# Nanobody mutations against a Sphingomonas PilZ domain-containing protein

The target was a PilZ domain-containing protein from Sphingomonas.

Target sequence: MTDTRKSERIPLNCEVEFKRHGDARYRVDLLDFSPQGCCLSPPVRVEEGESISLRIPDMAAIHGRIAWVRDWKAGVEFDHPFHEAVFNLVVRRLEGPSGTS

Starting nanobody, numbered sequentially along the chain: QVQLQESGGGLVQAGGSLRLTCALSERTNIIYSLGWFRQPPGKEREFVASLNVQTGETHYTDSVKGRFTISRDNAENTLYLQMNSLKTEDTAVYYCAALARSRGSPGRREEYWGQGTQVTVSS

Here is the predicted structure of the unmutated complex.
């Protein structure tokens, strides 16, 4: 059973690629991350309800929509929340420097 | 560290115009977004306009589209907000703000805010 409380977001300080429908890709700050969503600081203005995608290097795109916008921050709710094992792999990829292997 | 200083606020009649200026002193950080926010009396601070430093793209809240223009003078290190066709609803303290990344490895995301300038629009 997955933890539906979503009280544990992992704080991060890394960049990922961000794309809105029809837009070019941007690098954005990823401020926190959970299996169900994340908090971004996009360099462009976004609006609630917009569909977006995130790309972590060497991984498939993550699709979601903007759930809220506040000051310089935006919350994203993923279309398909991560299974715990995949989530942990993604977190390790985001927190560590890239290996050569 | 980025420091921001707003000026150009004041009292103006409805239908009038005002130009806000934000001087950015000393840029020790990498700024990647600039913007204007406002806090109307008794309300929370709200977004007005933003400018992406890298692309030049601008965005506006719906209530100011067509009336307000954000712009930047790269050589002068200055951000502007031209406000035309002012309404009483535009009465607020206006803040300029910057989204930046500190020096370091990895650099930290930082928000910088000015102290605000009062704009009062009378009917």
């Amino acid at each position: 059973m997955t933890d539906t409380r979503k009280s544990e977001r992992i704080p991060l300080n890394c960049e990922v690629e961000f794309k809105r429908h029809g837009d070019a890709r941007y690098r954005v700050d990823l401020l926190d991350f959970s299996p169900q969503g994340c908090c971004l600081s996009p360099p462009v203005r976004v609006e609630e309800g917009e569909s977006i995608s995130l790309r972590i290097p060497d991984m498939a795109a993550i699709h979601g929509r903007i759930a809220w916008v506040r000051d310089w921050k935006a919350g994203v709710e993923f279309d398909h929340p991560f299974h715990e094992a995949v989530f942990n792999l993604v977190v390790r990829r985001l927190e560590g420097p890239s290996g050569t292997s | 560290q980025v420091q921001l200083q707003e000026s150009g606020g004041g009292l103006v009649q409805a239908g009038g115009s005002l130009r806000l200026t934000c001087a950015l002193s000393e840029r020790t950080n990498i700024i990647y977004s600039l913007g204007w926010f406002r806090q109307p009396p008794g309300k929370e601070r709200e977004f007005v306009a933003s400018l992406n430093v890298q692309t030049g793209e601008t965005h506006y809240t719906d209530s100011v589209k067509g009336r307000f223009t954000i712009s930047r003078d790269n050589a002068e290190n200055t951000l502007y907000l031209q406000m035309n066709s002012l309404k009483t609803e535009d009465t607020a303290v206006y803040y300029c703000a910057a989204l930046a990344r500190s020096r370091g490895s990895p650099g930290r995301r930082e928000e910088y805010w000015g102290q605000g300038t009062q704009v009062t629009v009378s009917s």

All structures and binding effects described here came from computation, and none was measured.

## CDR3 beside the target's Trp72 and Leu31

E111R, in CDR3, was predicted to be deleterious. The binder's Glu111 had packed against the target's Trp72, but the mutant could not be placed on the target with confidence, so its contacts are unknown. The charge reversal may have been a poor match for the target's neighbouring Lys73. The starting design remained the parent.

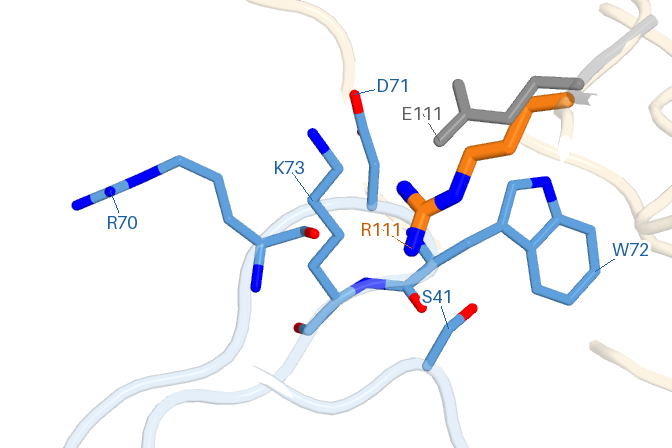
E111R, with the mutant laid onto the parent's pose near target Asp71, Trp72 and Lys73; the old side chain is gray, the new one orange and target residues blue. Throughout, dashed lines are the polar contacts of just the one model drawn; the text follows the consensus of the predictions, so the two can differ.

R109V, also in CDR3, made the modelled interaction stronger. Arg109 had packed against the target's Asp29, Leu31 and Ser41 and hydrogen-bonded to Ser41, but it also held a positive charge close to the target's Lys73. Valine kept the packing on Asp29 and Leu31 without that charge. The pose shifted: the binder's Ser33 took up a hydrogen bond to Ser41, while its Tyr32 and Gln54 packed against target Asp29 and Tyr26, respectively. Both the relief of repulsion and the new seating may have contributed. This mutant became the parent.

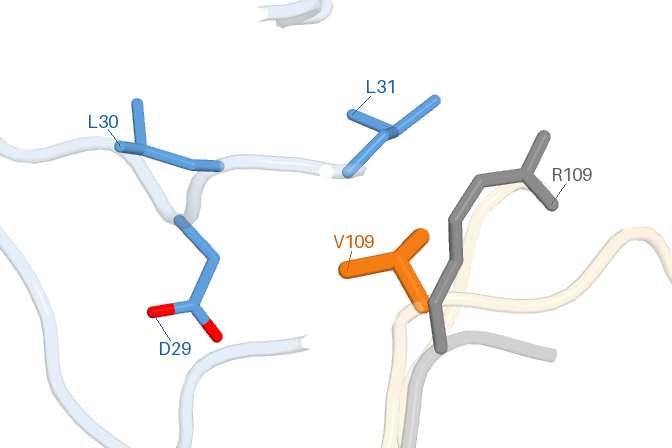
R109V, with the old binder laid onto the new pose beside target Asp29, Leu30 and Leu31.

## CDR2 and CDR1 around the target's Ser41–Arg45 loop

The CDR2 mutation N52H was predicted to be neutral. Asn52 had rested against the target's Pro43. Histidine kept that contact, packed against target Ser41 and hydrogen-bonded to its backbone, but the binder's Gln54 came away from target Tyr26. The gain and loss may have cancelled, and the parent was kept.

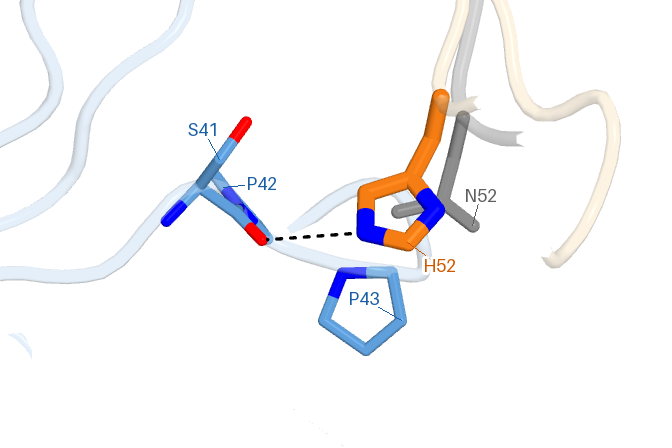
N52H beside target Ser41, Pro42 and Pro43.

With E57W, in CDR2, the modelled interaction became much stronger. In the parent, Glu57 had packed against the target's Val44 and formed a salt bridge with the target's Arg45. Tryptophan gave up the salt bridge and lay against Pro42, Val44 and Arg45. A broad aromatic ring can cover proline, valine and the long arginine side chain together, which was probably worth more than an ion pair competing with water. The mutation was carried forward.

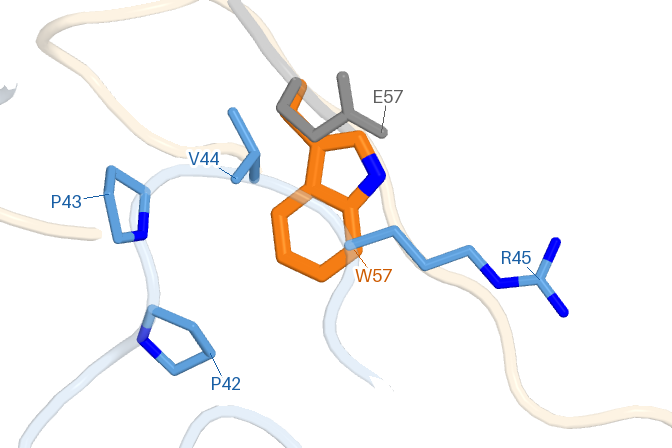
E57W against target Pro42, Pro43, Val44 and Arg45.

Y32K, in CDR1, was predicted to be beneficial. Tyr32 had hydrogen-bonded to the target's Glu15 and Asp29 and packed against Asp29. Lysine formed salt bridges with both, suggesting that this acidic pair preferred a full positive charge to a neutral hydroxyl. The binder's framework Lys65 also came close to the like-charged target Arg45, though this did not erase the gain. The new parent carried R109V, E57W and Y32K.

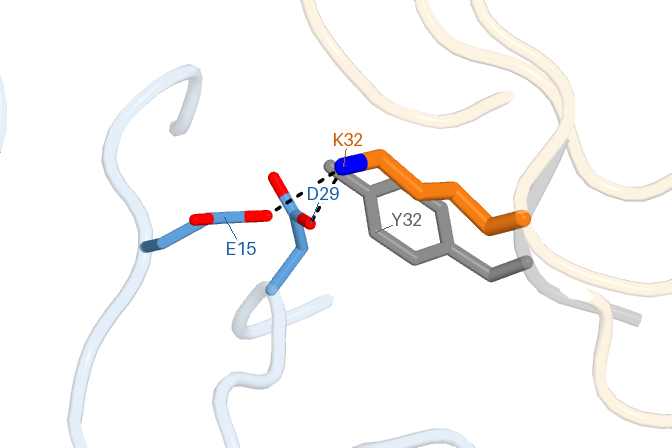
Y32K with target Glu15 and Asp29.

At the next CDR1 position, S33K weakened the modelled interaction. Ser33 had hydrogen-bonded to the target's Ser41 and packed against its Trp72. Lysine did both and added a hydrogen bond to the backbone of target Pro42, but the binder's His59 lost its hydrogen bond to the backbone of target Asp71. Fitting a long, charged side chain here may have disturbed the surrounding interface. Ser33 was retained.

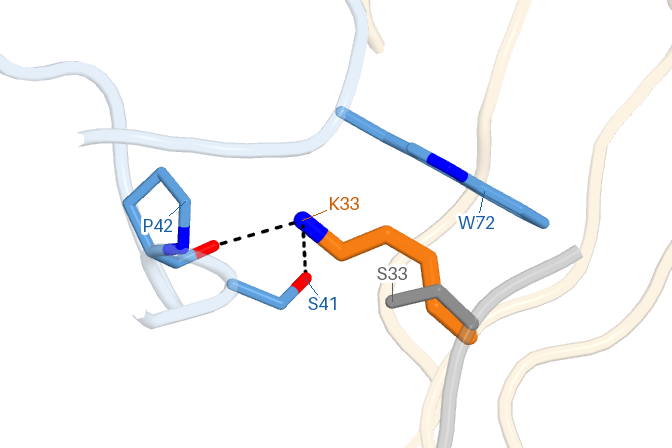
S33K among target Ser41, Pro42 and Trp72.

S33T left the modelled interaction essentially unchanged. Threonine kept a hydroxyl for the target's Ser41 and still packed against Trp72, so the site appeared to have room for an extra methyl group. The binder's Lys65 moved away from target Arg45 with no evident benefit, and the parent stayed the same.

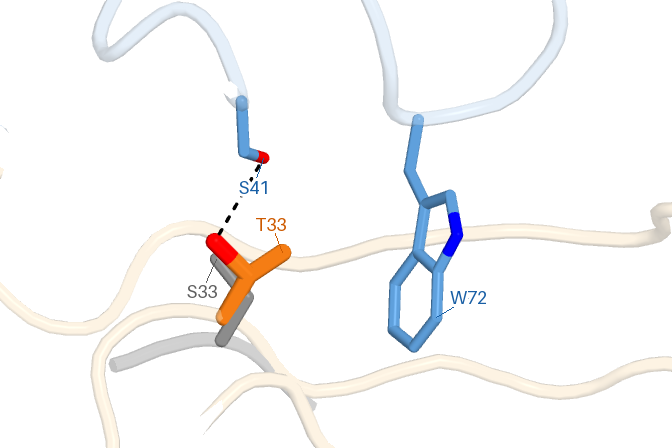
S33T with target Ser41 and Trp72.

Back in CDR2, N52I was predicted to be deleterious. Isoleucine packed against the target's Pro43 as asparagine had, but the binder's Trp57 lost contact with target Pro42, and its His59 lost the hydrogen bond to the Asp71 backbone. The branched, nonpolar side chain may have displaced its CDR2 neighbours while adding nothing itself. It was not kept.

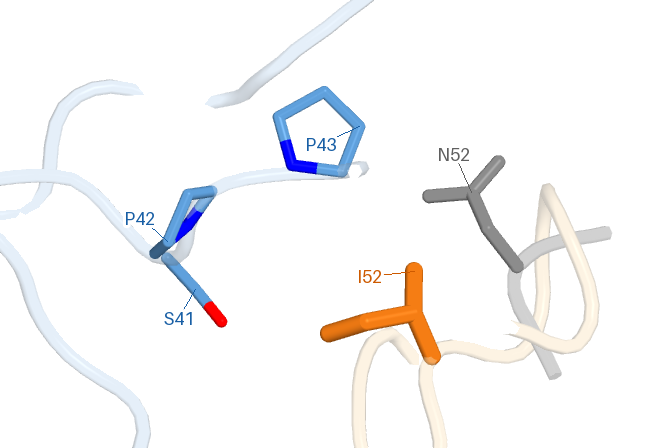
N52I beside target Ser41, Pro42 and Pro43.

## The CDR3 rim and the contacts near the target's Pro43

G107E, in CDR3, had a neutral predicted effect. Gly107 had only grazed the target's Pro11, Leu12 and Asn13, and glutamate merely brushed Leu12. With no charged partner at this edge of the interface, the new carboxylate probably stayed in solvent. The parent was unchanged.

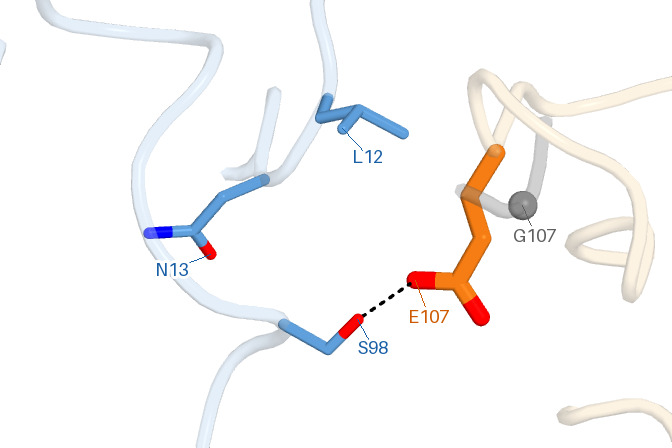
G107E near target Leu12 and Asn13.

The CDR1 mutation S33R gave a weaker modelled interaction. Like lysine, arginine kept the serine's contacts with target Ser41 and Trp72 and reached the Pro42 backbone, and again the bond between the binder's His59 and the target's Asp71 backbone was lost. Two long, basic residues had now done the same thing while threonine was tolerated, which suggested a site suited to small, uncharged side chains. Ser33 stayed.

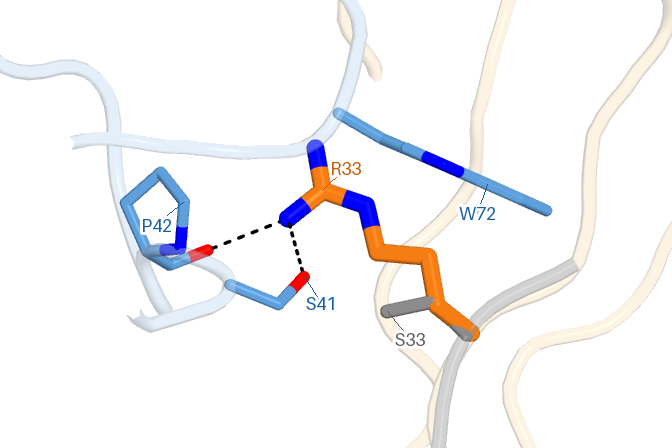
S33R among target Ser41, Pro42 and Trp72.

V109P, in CDR3, was predicted to be neutral. Proline packed against the target's Asp29 and Leu31 just as valine had, and the binder's Gln54 gained contact with target Tyr26. One compact nonpolar residue seemed to stand in for another, and the parent kept its valine.

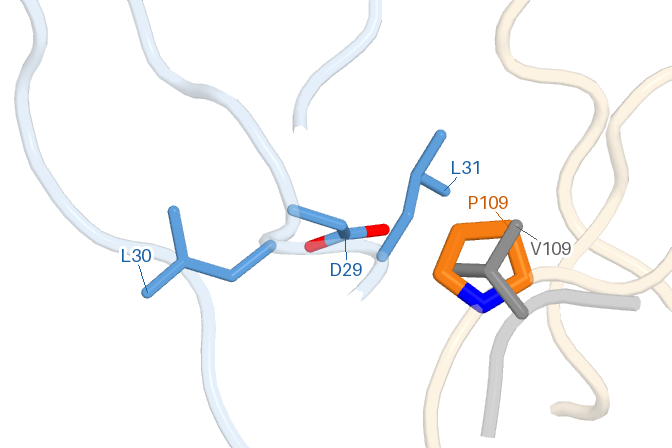
V109P against target Asp29, Leu30 and Leu31.

T55N, in CDR2, made the modelled interaction weaker. Thr55 had packed against the target's Tyr26 and Pro43 while hydrogen-bonding to the Pro43 backbone. Asparagine preserved the hydrogen bond but not the packing. The binder also lost the bond from Ser33 to target Ser41, the bond from Gln54 to the target's Arg27 backbone, and the contact of Trp57 with target Pro42. Threonine's methyl-bearing branch probably helped seat the loop, and it was retained.

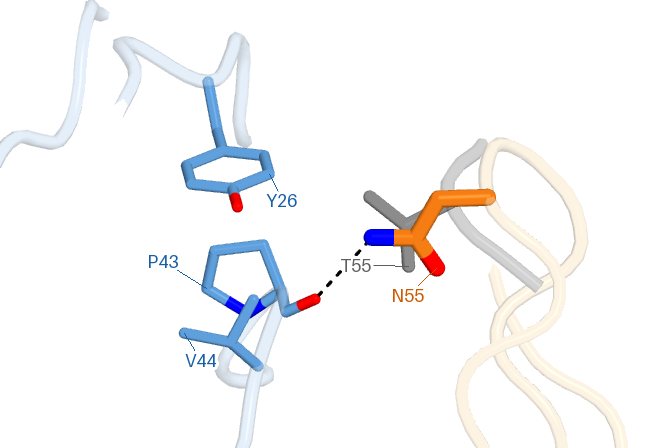
T55N beside target Tyr26, Pro43 and Val44.

With V109M, in CDR3, the modelled interaction was about as strong as the parent's. Methionine made the same contacts as valine with the target's Asp29 and Leu31, and the binder's Arg101 gained a hydrogen bond to the backbone of target Leu12. It was not carried forward. The similar results for valine, proline and methionine suggested that their advantage over arginine lay in being uncharged and nonpolar, more than in any particular shape.

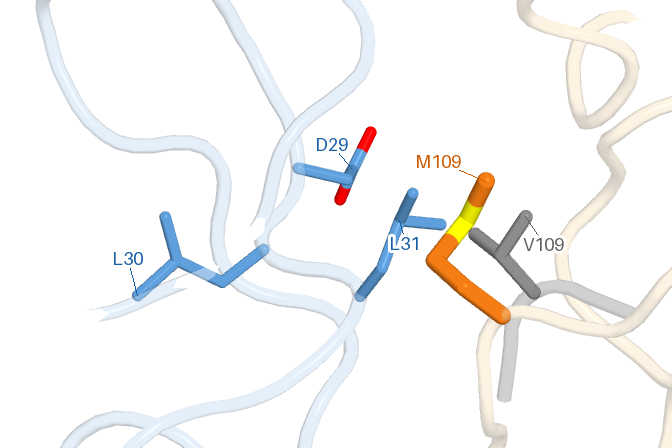
V109M against target Asp29, Leu30 and Leu31.

N52W, in CDR2, was predicted to be deleterious. Where asparagine had touched only the target's Pro43, tryptophan packed against Ser41, Pro42, Pro43 and Trp72 and hydrogen-bonded to Ser41 and to the backbone of both Ser41 and Pro42. However, the binder's Thr55 lost its packing on Pro43, and its Trp57 came off Pro42. As with isoleucine, a more hydrophobic residue seemed to unsettle better-placed neighbours, so the extra contacts did not pay. Asn52 was kept.

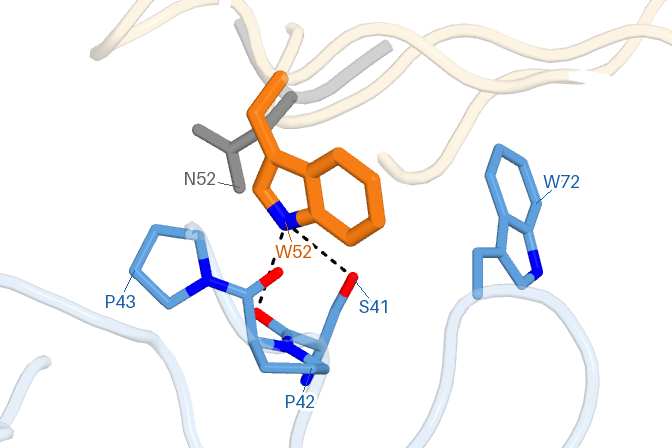
N52W among target Ser41, Pro42, Pro43 and Trp72.

## CDR3 and the CDR2 contact with the target's Val44

S105R, in CDR3, made no appreciable difference to the modelled interaction. Neither serine nor arginine held a lasting contact with the target, so the added charge apparently had nothing to act on. The parent was retained.

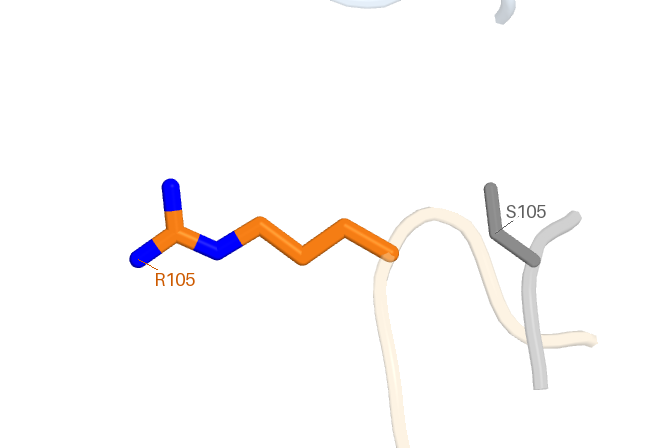
S105R, with the old binder laid onto the new pose and no target residue close enough to be drawn.

W57R, in CDR2, made the modelled interaction much weaker. The parent's Trp57 had covered the target's Pro42, Pro43, Val44 and Arg45, whereas arginine found no stable contact. The pose shifted, and the binder's Ser33, Phe47 and Ser50 lost their contacts with target Ser41, Asp71 and Trp72, respectively. Asp71 instead formed a salt bridge with the binder's own framework Arg45, packed against its Trp113 and lay near its like-charged Glu111. Losing the aromatic surface, and perhaps bringing a positive charge toward the target's Arg45, seemed to remove an anchor. Trp57 stayed.

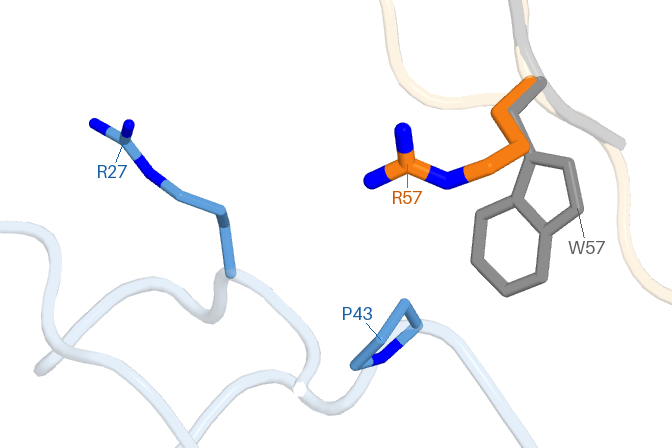
W57R, with the old binder laid onto the new pose near target Arg27 and Pro43.

At the base of CDR3, A97K was predicted to be deleterious. Both alanine and lysine packed against the target's Trp72, but the mutant lost the hydrogen bond from the binder's His59 to the target's Asp71 backbone. As at position 33, a long, charged residue may have crowded the space around Trp72. The mutation was dropped.

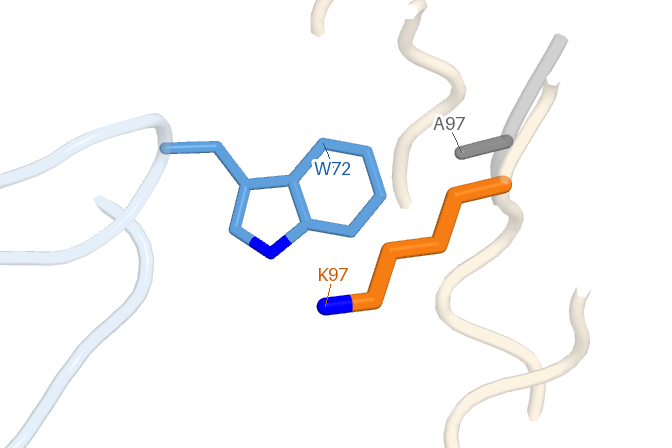
A97K against target Trp72.

The predicted effect of P106D, in CDR3, was neutral. Pro106 had packed against the target's Pro11, while aspartate only skimmed Leu12 and Asn13. The proline contact therefore appeared to contribute little, and the parent was kept.

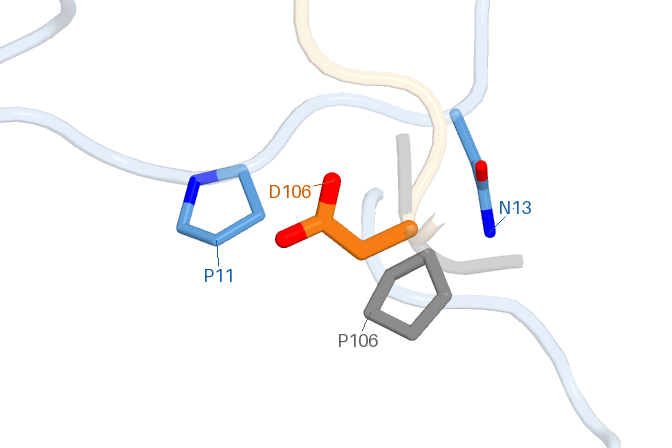
P106D near target Pro11 and Asn13.

## The interface as a whole

The best design carried Y32K, E57W and R109V. Its predicted interaction was much stronger than that of the starting nanobody, and its interface was modelled with confidence.

Final sequence: QVQLQESGGGLVQAGGSLRLTCALSERTNIIKSLGWFRQPPGKEREFVASLNVQTGWTHYTDSVKGRFTISRDNAENTLYLQMNSLKTEDTAVYYCAALARSRGSPGRVEEYWGQGTQVTVSS

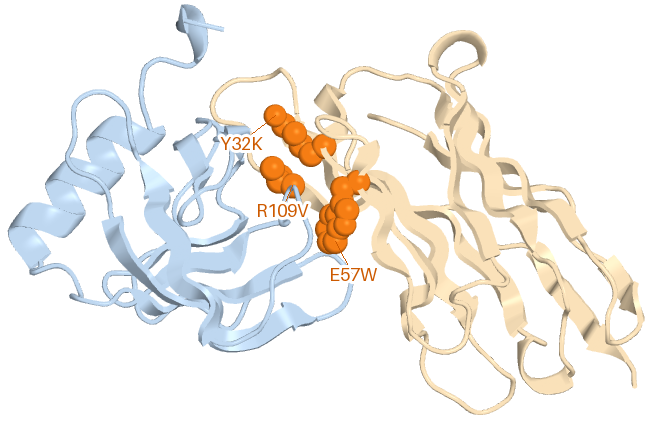
The whole final complex, with the target in pale blue, the binder in pale orange and the side chains that differ from the start as orange spheres.

The predictions favored, above all, a large aromatic residue at binder position 57, lying across the target's Pro42–Arg45 stretch. They also favored a positive charge at position 32 for the target's Glu15 and Asp29, and a nonpolar residue at position 109 against Asp29 and Leu31, where valine, proline and methionine served about equally. In CDR2, Thr55 supplied both packing and a backbone hydrogen bond at target Pro43, and position 52 suited a modest polar residue, asparagine or histidine.

The target's Trp72 was surrounded by the binder's Ser33, Phe37, Ser50, Ala97 and Leu99. Here the predictions favored small side chains: serine or threonine at 33 and alanine at 97. They also favored keeping Glu111, which in the final model formed a salt bridge with the target's Lys73. The hydrogen bond from the binder's His59 to the target's Asp71 backbone was missing in several weaker mutants and looked worth preserving, although His59 itself was never mutated.

The substitutions to avoid, by these predictions, were long basic residues at binder positions 33 and 97, arginine at 57, 109 or 111, isoleucine or tryptophan at 52, and asparagine at 55. Charges added at positions 105 to 107 changed little. Extra contacts at a mutated position brought no predicted gain when they came at the cost of contacts elsewhere in the interface.